Side-chain swaps in a minibinder against a fructose-specific EIIA component

The binder covered a surface on the fructose-specific EIIA component of the PTS system from Bacillota, made up of a helical face and a neighbouring patch of loops and strand. The binder was a miniprotein of 71 residues. All structures and outcomes described here were computed from models of the interface, and none was measured.

Target sequence: MAMFTINNMNMNLEGHTQAEILVSLAELATSLNLVVDRDSLVKDYQEREQESTTGFGNGIAIPHAKSNNVKTAAILFGRSTTDIEWQSLDGKPVNTFISLLVPANEGDVHLKLLAQLSRKLVHQDFVEILKRGDTREVLEIINQAIS

Starting binder: MKKVLKILEEVEKEFSEEMSEEDKKALKNIIRLVKEGKVNKKQVKELIKKNMGKEDEYGKLIRRASFFLLQ

A model of the two together, with the target as the first chain:
């Protein structure tokens, strides 16, 4: 089962706050049958955000959860219509989201995927495709990053 | 601290070909201190902030990625 397909993408996420975006991502995950239920994933996302920001910078956030509520490892991608405050590491708002969902017992997979994504996020050409690329371009570069 | 060590080793694995020699040396030293049990997670973050990403803007981004992974 592929971790990231075109169905995992929503190029027009609903929401104008962090909380609303996390709900929209959880709704997407639920519609794909990736999680036990929406509200449990929202809580997982919020608990993770309380530990430290998932705002990487350059307009990108990586809301993620390693949880018993996640049935199968997956990546979601989304863009908001407005800039969202995320207390990012560079102090700037975000509008582009790569969400990583991993079952609780797959901690090694979780770390590997976060590191692979982080490595790519230091490259401006990768970030520009995430922010402005079409669906096919984003699908391709994310799958290349996690291969 | 086993989790911190795994994170630092993953950073070394993923970023080493793109790191300056100074940043590679700093990271190897931090990994050694963790293996020797001489530093905690807070001290690791402080060492990264103090000793990595001083050479150029790309190094600053690698430091950010390391910080992000360490939470």
């Amino acid at each position: 089962m592929a971790m990231f397909t075109i169905n995992n993408m929503n190029m027009n996420l609903e929401g104008h706050t962090q909380a609303e975006i996390l709900v929209s991502l959880a709704e997407l995950a639920t519609s794909l049958n990736l999680v036990v239920d929406r509200d449990s994933l929202v809580k997982d996302y919020q608990e993770r955000e309380q530990e430290s920001t998932t705002g990487f910078g350059n307009g990108i956030a990586i809301p993620h959860a390693k949880s018993n509520n996640v049935k199968t490892a997956a990546i979601l991608f989304g863009r908001s219509t407005t800039d969202i405050e995320w207390q990012s590491l560079d102090g700037k708002p975000v509008n582009t989201f790569i969400s990583l969902l991993v079952p609780a017992n797959e901690g090694d997979v979780h770390l590997k995927l976060l590191a692979q994504l982080s490595r790519k996020l230091v490259h401006q050409d990768f970030v520009e495709i995430l922010k402005r690329g079409d669906t096919r371009e984003v699908l391709e570069i994310i799958n290349q990053a996690i291969s | 601290m086993k989790k911190v060590l795994k994170i630092l080793e993953e950073v070394e694995k993923e970023f080493s070909e793109e790191m300056s020699e100074e940043d590679k040396k700093a990271l190897k030293n931090i990994i050694r201190l963790v293996k020797e049990g001489k530093v905690n997670k807070k001290q690791v973050k402080e060492l990264i902030k103090k000793n990595m990403g001083k050479e150029d803007e790309y190094g600053k981004l690698i430091r950010r990625a390391s910080f992000f992974l360490l939470q």

From the binder's first helix, K6 formed a salt bridge with target D108, while I7, E10, E14 and F15 lay along the target between L111 and V122. Binder E18, in the following loop, reached target R119 and H123. From the fourth helix, Y58 and L61 met target V122, R64, A65 and F68 gathered around target F56, and L69 rested on target L114 and A115. Each candidate was made by swapping binder residues in the reference, the best design up to that point, and was compared with it.

The first candidate, A65G+F68Y, was likely a far poorer binder than the reference. Binder A65 had touched target F56, and F68 had nestled among target T54, F56, I62 and L89. The candidate could not be placed reliably on the target. Glycine can loosen a helix and tyrosine brings a hydroxyl into largely nonpolar surroundings, so either swap could have been responsible.

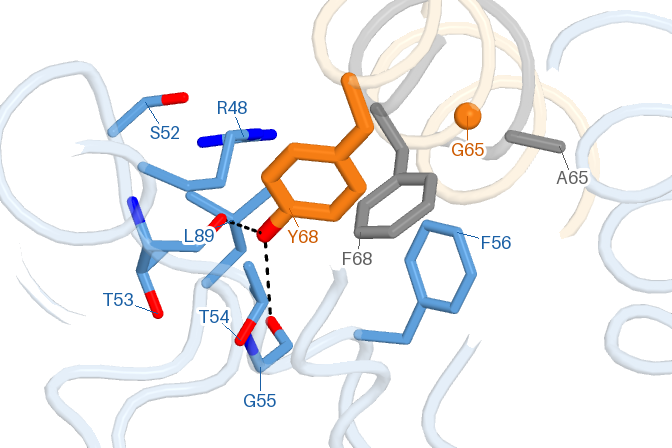
Binder swaps A65G+F68Y near target T54, F56 and L89, with old side chains in gray, new ones in orange and target residues in blue. Here and below, any dashes link polar atoms that lie close in one sampled model; some don't hold up in repeat predictions, and the text doesn't count them.

In the binder's loop, E18T was predicted to weaken binding. The glutamate had made a salt bridge with target R119 and a hydrogen bond with H123, whereas threonine only grazed H123. Binder E10 also lost contact with target L111. Threonine probably lacked both the reach and the charge to serve this site.

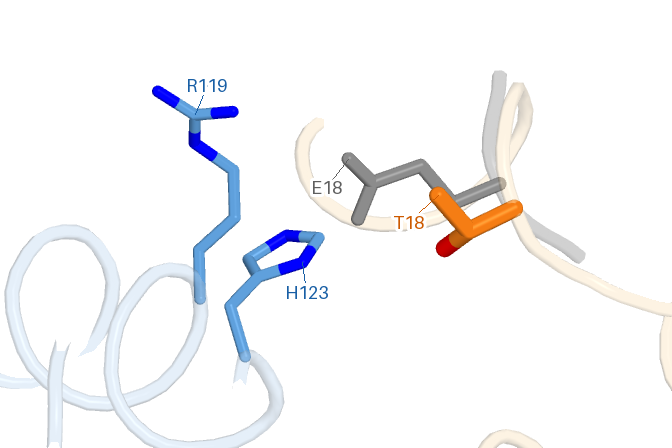
Binder swap E18T beside target R119 and H123.

Applied to the reference, K6N+I7F strongly disfavored binding in the model. Binder K6 had paired with target D108 and I7 had leaned against L111, but the new arrangement was too uncertain to read. Losing the charge or crowding L111 with a ring could each explain the result.

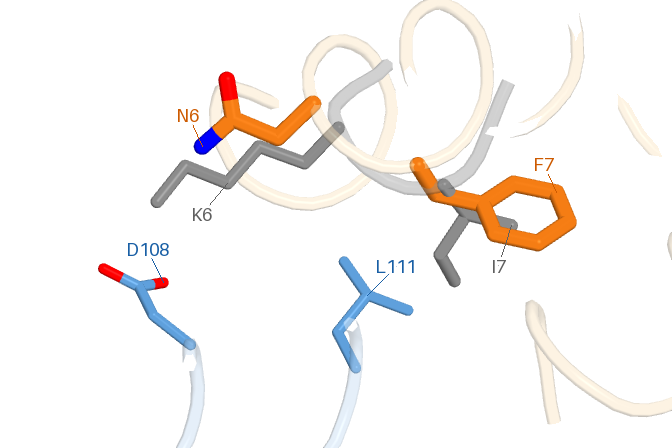
Binder swaps K6N+I7F beside target D108 and L111.

The R64K candidate was likely on par with the reference. Arginine had lain against target F56 and L89; lysine kept only F56, and binder F15 slipped away from target V122. Another long, positive side chain apparently sufficed here, though the swap was not kept.

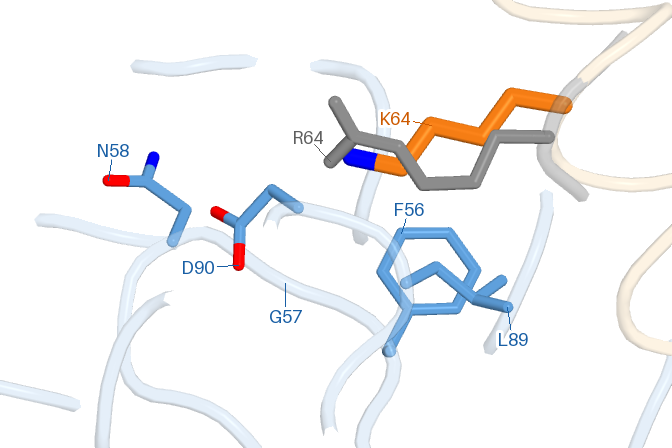
Binder swap R64K near target F56, L89 and D90.

On the fourth helix, L61W+I62M weakened predicted binding. Binder L61 had rested on target V122, which binder I62 only brushed. Neither replacement held a steady contact, and binder F15 lost V122 as well. The added bulk may have fitted poorly around this small valine, although the two effects could not be separated.

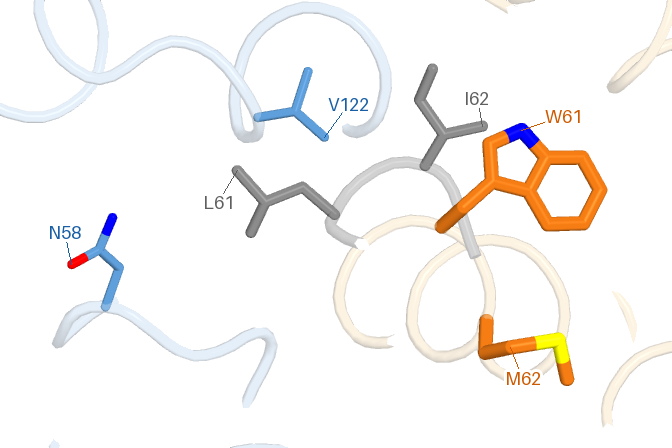
Binder swaps L61W+I62M near target N58 and V122.

Introduced together, K6Y+R64Y were expected to disfavor binding sharply. They removed the lysine that paired with target D108 and the arginine that covered F56 and L89, and no dependable complex emerged. Both candidates lacking K6 had now fared badly, but each carried a second swap, so the importance of that salt bridge remained an inference.

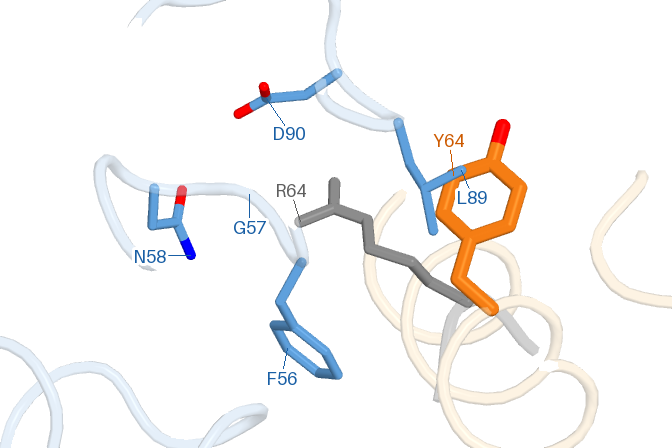
The R64Y swap of binder K6Y+R64Y, near target F56, L89 and D90.

With Q71Y, the design was likely a poorer binder than the reference. The terminal glutamine had scarcely reached target R48 and S52, while tyrosine settled against both. The contacts did not explain the decline, and they showed that touching more of the target need not improve a design.

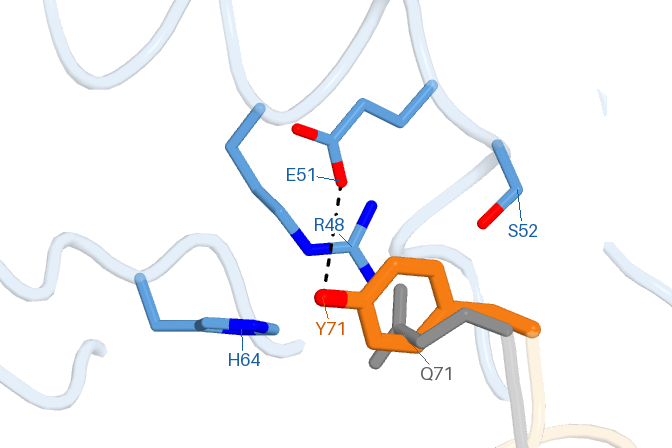
Binder swap Q71Y beside target R48 and S52.

Within the fourth helix, L61H+F68L greatly weakened binding in the prediction. Binder L61 had covered target V122 and F68 had occupied the pocket beside target F56, but the candidate's position was left unresolved. Leucine may have underfilled the pocket, or histidine may have suited the valine poorly.

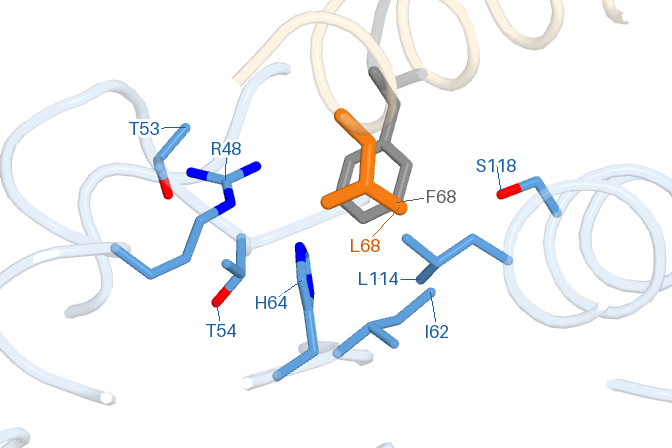
The F68L swap of binder L61H+F68L, near target T54, I62 and L114.

Applied to the reference, Y58T was computed to be neutral for binding. Tyrosine had contacted target V122 and H123 and hydrogen-bonded to the latter. Threonine made no lasting contact, while binder E18 added close contact with target R119. The tyrosine's interactions therefore seemed dispensable, and the reference stayed unchanged.

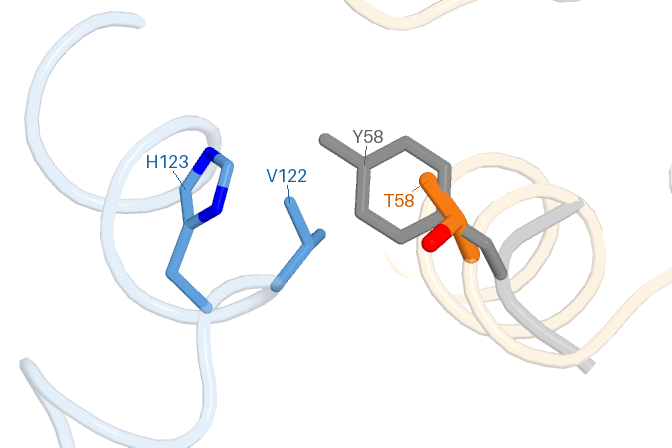
Binder swap Y58T near target V122 and H123.

The L69K+Q71M candidate was likely a much poorer binder than the reference. Binder L69 had sat on target L114 and A115, whereas Q71 had been only marginally involved. The model gave no trustworthy placement. Putting a charge against nonpolar residues was a plausible cause, though the methionine could not be excluded.

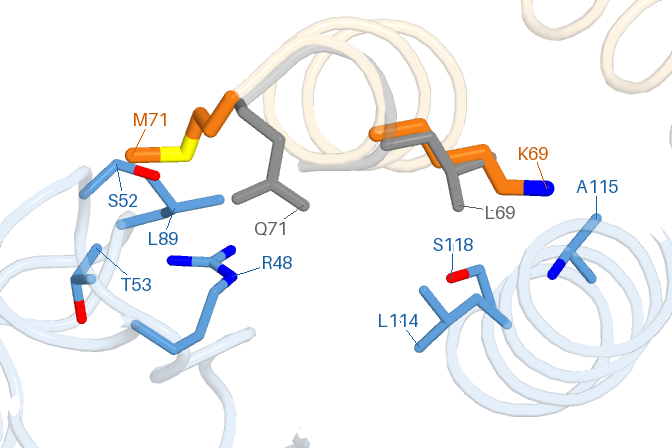
Binder swaps L69K+Q71M, laid onto the reference's pose, near target R48, S52, L114 and A115.

Back in the loop, E18W was predicted to weaken binding severely. The glutamate's links to target R119 and H123 were given up for a bulky, neutral ring, and the binding mode became uncertain. Together with E18T, this suggested that the site favored an acidic side chain over neutral ones, small or large.

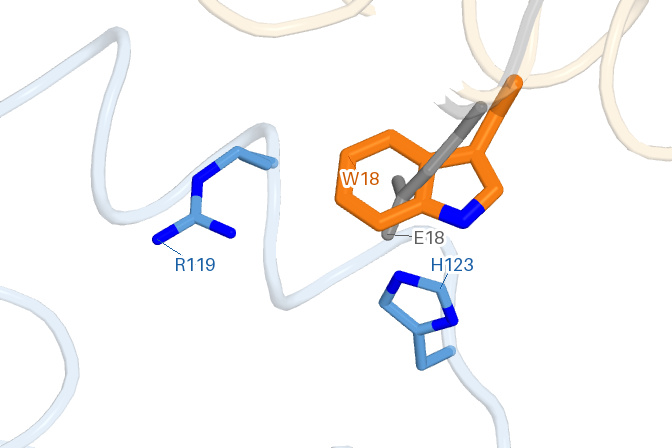
Binder swap E18W beside target R119 and H123.

Made as a pair, E17D+Y58H strongly favored binding in the model. Binder E17 had held no steady contact, but the shorter aspartate formed a salt bridge with target R119, alongside the one from E18. Histidine at 58 stayed against target V122 while giving up H123, and binder K6 gained contact with target L111. A second carboxylate could well suit the arginine, but neither swap was tested alone on this background, so the credit belonged to the pair. This candidate became the reference.

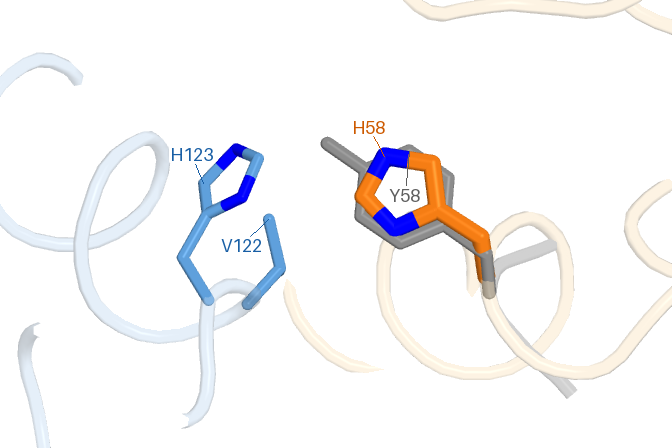
The Y58H swap of binder E17D+Y58H, beside target V122 and H123.

The next candidate, D17N+E18R, was likely a far poorer binder than this reference. Both salt bridges to target R119 vanished: asparagine made no stable contact, and arginine engaged only H123, to which it still hydrogen-bonded. Binder E10 lost target L111 and E14 lost A115 and Q116, although L69 gained S118. Replacing two negative charges with a net positive one beside R119 probably unsettled the adjoining helix as well.

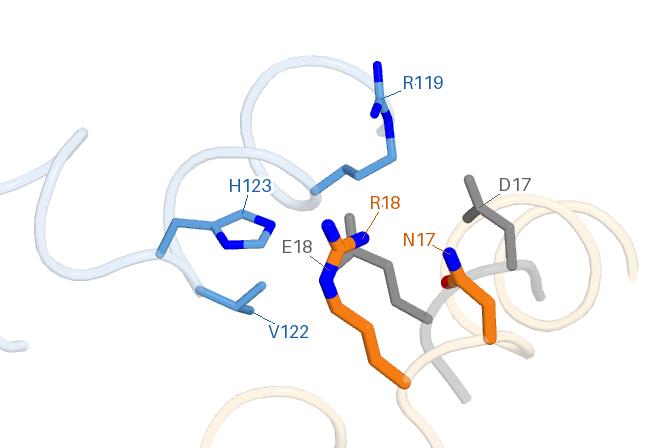
Binder swaps D17N+E18R near target R119, V122 and H123.

On the fourth helix, F68W strengthened predicted binding. Tryptophan kept the phenylalanine's contacts with target T54, F56, I62 and L89, extended to H64 and L114, and formed a hydrogen bond with the backbone of T54. Its larger ring presumably filled the pocket more completely, and its ring NH supplied a donor that phenylalanine lacked. Binder K6 lost contact with target L111 and R64 with F56, yet the swap was carried forward into the reference.

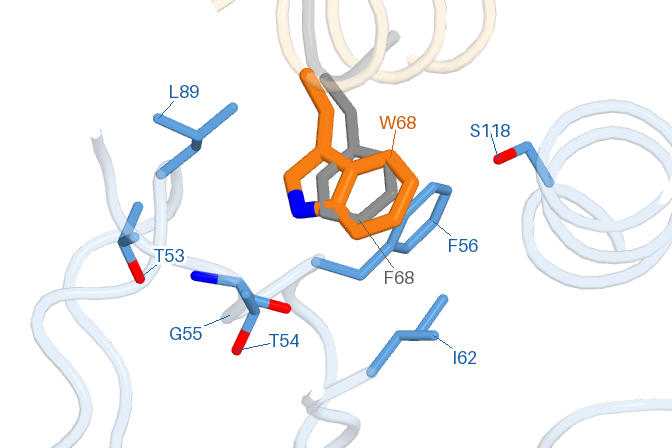
Binder swap F68W among target T54, F56, I62 and L89.

Applied to that reference, the reversal D17E was predicted to be neutral for binding. The salt bridge from position 17 to target R119 disappeared, but binder E14 formed one instead. The arginine thus seemed able to use different acidic partners, which cautioned against attributing the earlier gain to D17 alone. The reference kept its aspartate.

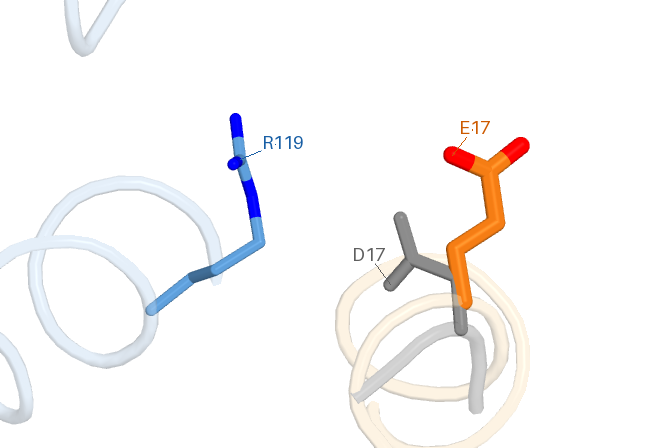
Binder swap D17E beside target R119.

The L61K candidate was likely about as good a binder as the reference. Lysine lay against target V122 as leucine had, while binder R64 lost contact with target L89. The lysine's hydrocarbon stem could probably stand in for leucine while its charge stayed in water. Leucine was retained.

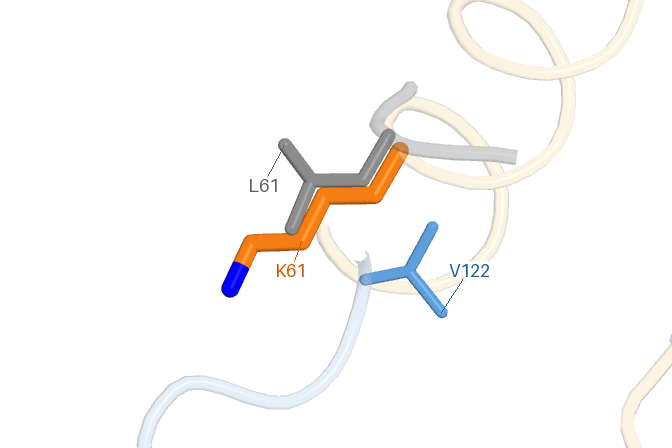
Binder swap L61K beside target V122.

Spanning both contact helices, E10M+A65R was expected to weaken binding greatly. Binder E10 had lain across target L111 and A115, and A65 against F56; no credible docking was obtained with their replacements. Arginine may have been too large for the alanine's space, but the swap at 10 could also have contributed.

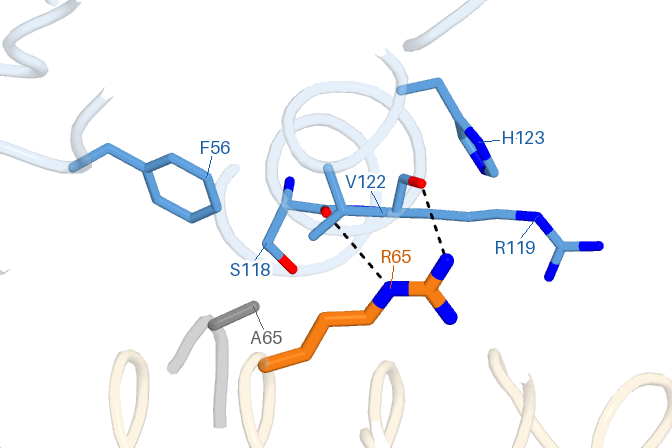
The A65R swap of binder E10M+A65R, near target F56, S118 and V122.

Introduced into the reference, F15S+W68M heavily disfavored computed binding. Binder F15 had covered target S118, R119 and V122, and W68 had filled the pocket by T54 and F56. Without them the complex was poorly defined. Losing two aromatic rings probably removed much of the buried surface, in shares that could not be assigned.

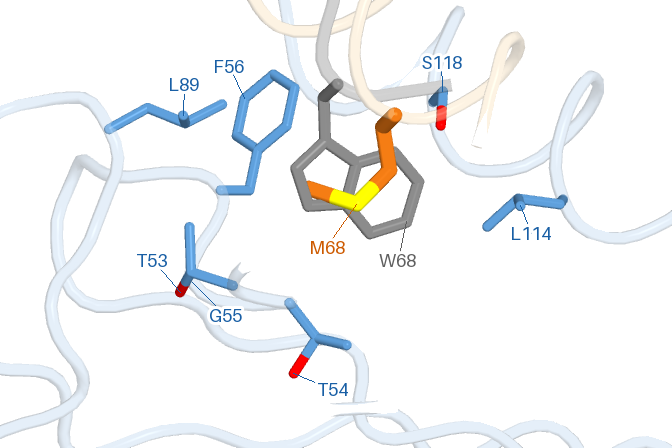
The W68M swap of binder F15S+W68M, near target T54, F56, L89 and L114.

The L69Q candidate was likely a far poorer binder than the reference. Leucine had covered target L114 and A115, and with glutamine the model found no convincing fit. This single swap suggested that the patch needed a nonpolar partner, in agreement with the earlier candidate carrying L69K.

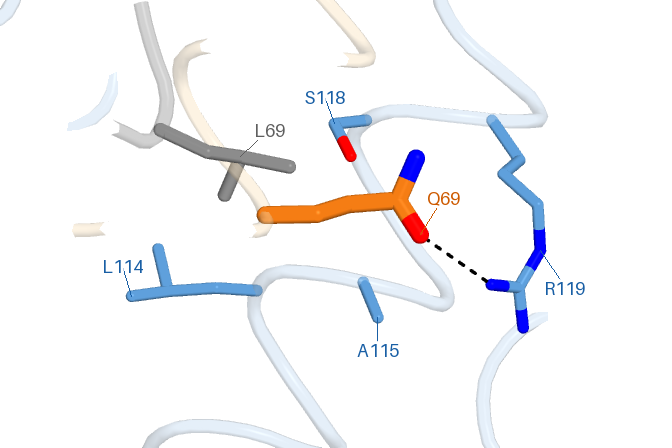
Binder swap L69Q near target L114, A115 and S118.

The best design overall carried E17D+Y58H+F68W. It was predicted to bind far better than the starting design, and its interface was modelled with confidence.

Final binder: MKKVLKILEEVEKEFSDEMSEEDKKALKNIIRLVKEGKVNKKQVKELIKKNMGKEDEHGKLIRRASFWLLQ

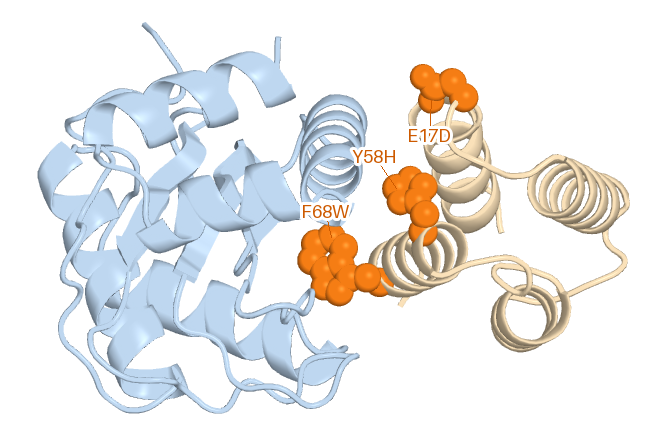
The final complex, with the target in pale blue, the binder in pale orange and side chains that differ from the start as orange spheres.

Taken together, the predictions favored a large aromatic at binder position 68, best supplied by tryptophan, which filled the pocket around target F56 and bonded to the T54 backbone. They favored nonpolar leucine at 69 against target L114 and A115, and acidic residues facing target R119, especially glutamate at 18 with aspartate or glutamate at 17. Keeping binder K6 opposite target D108, I7 and E10 at L111, F15 near V122 and a small alanine at 65 also looked prudent, though these were changed only in pairs. Binder positions 58, 61 and 64 were more tolerant: histidine at 58 served in the best design, and lysine was acceptable at either of the other two. The changes to avoid, according to the models, were a polar side chain at 69, loss of the acid at 18, tyrosine at 71 and, less certainly, a smaller side chain at 68 or extra bulk at 61 or 65.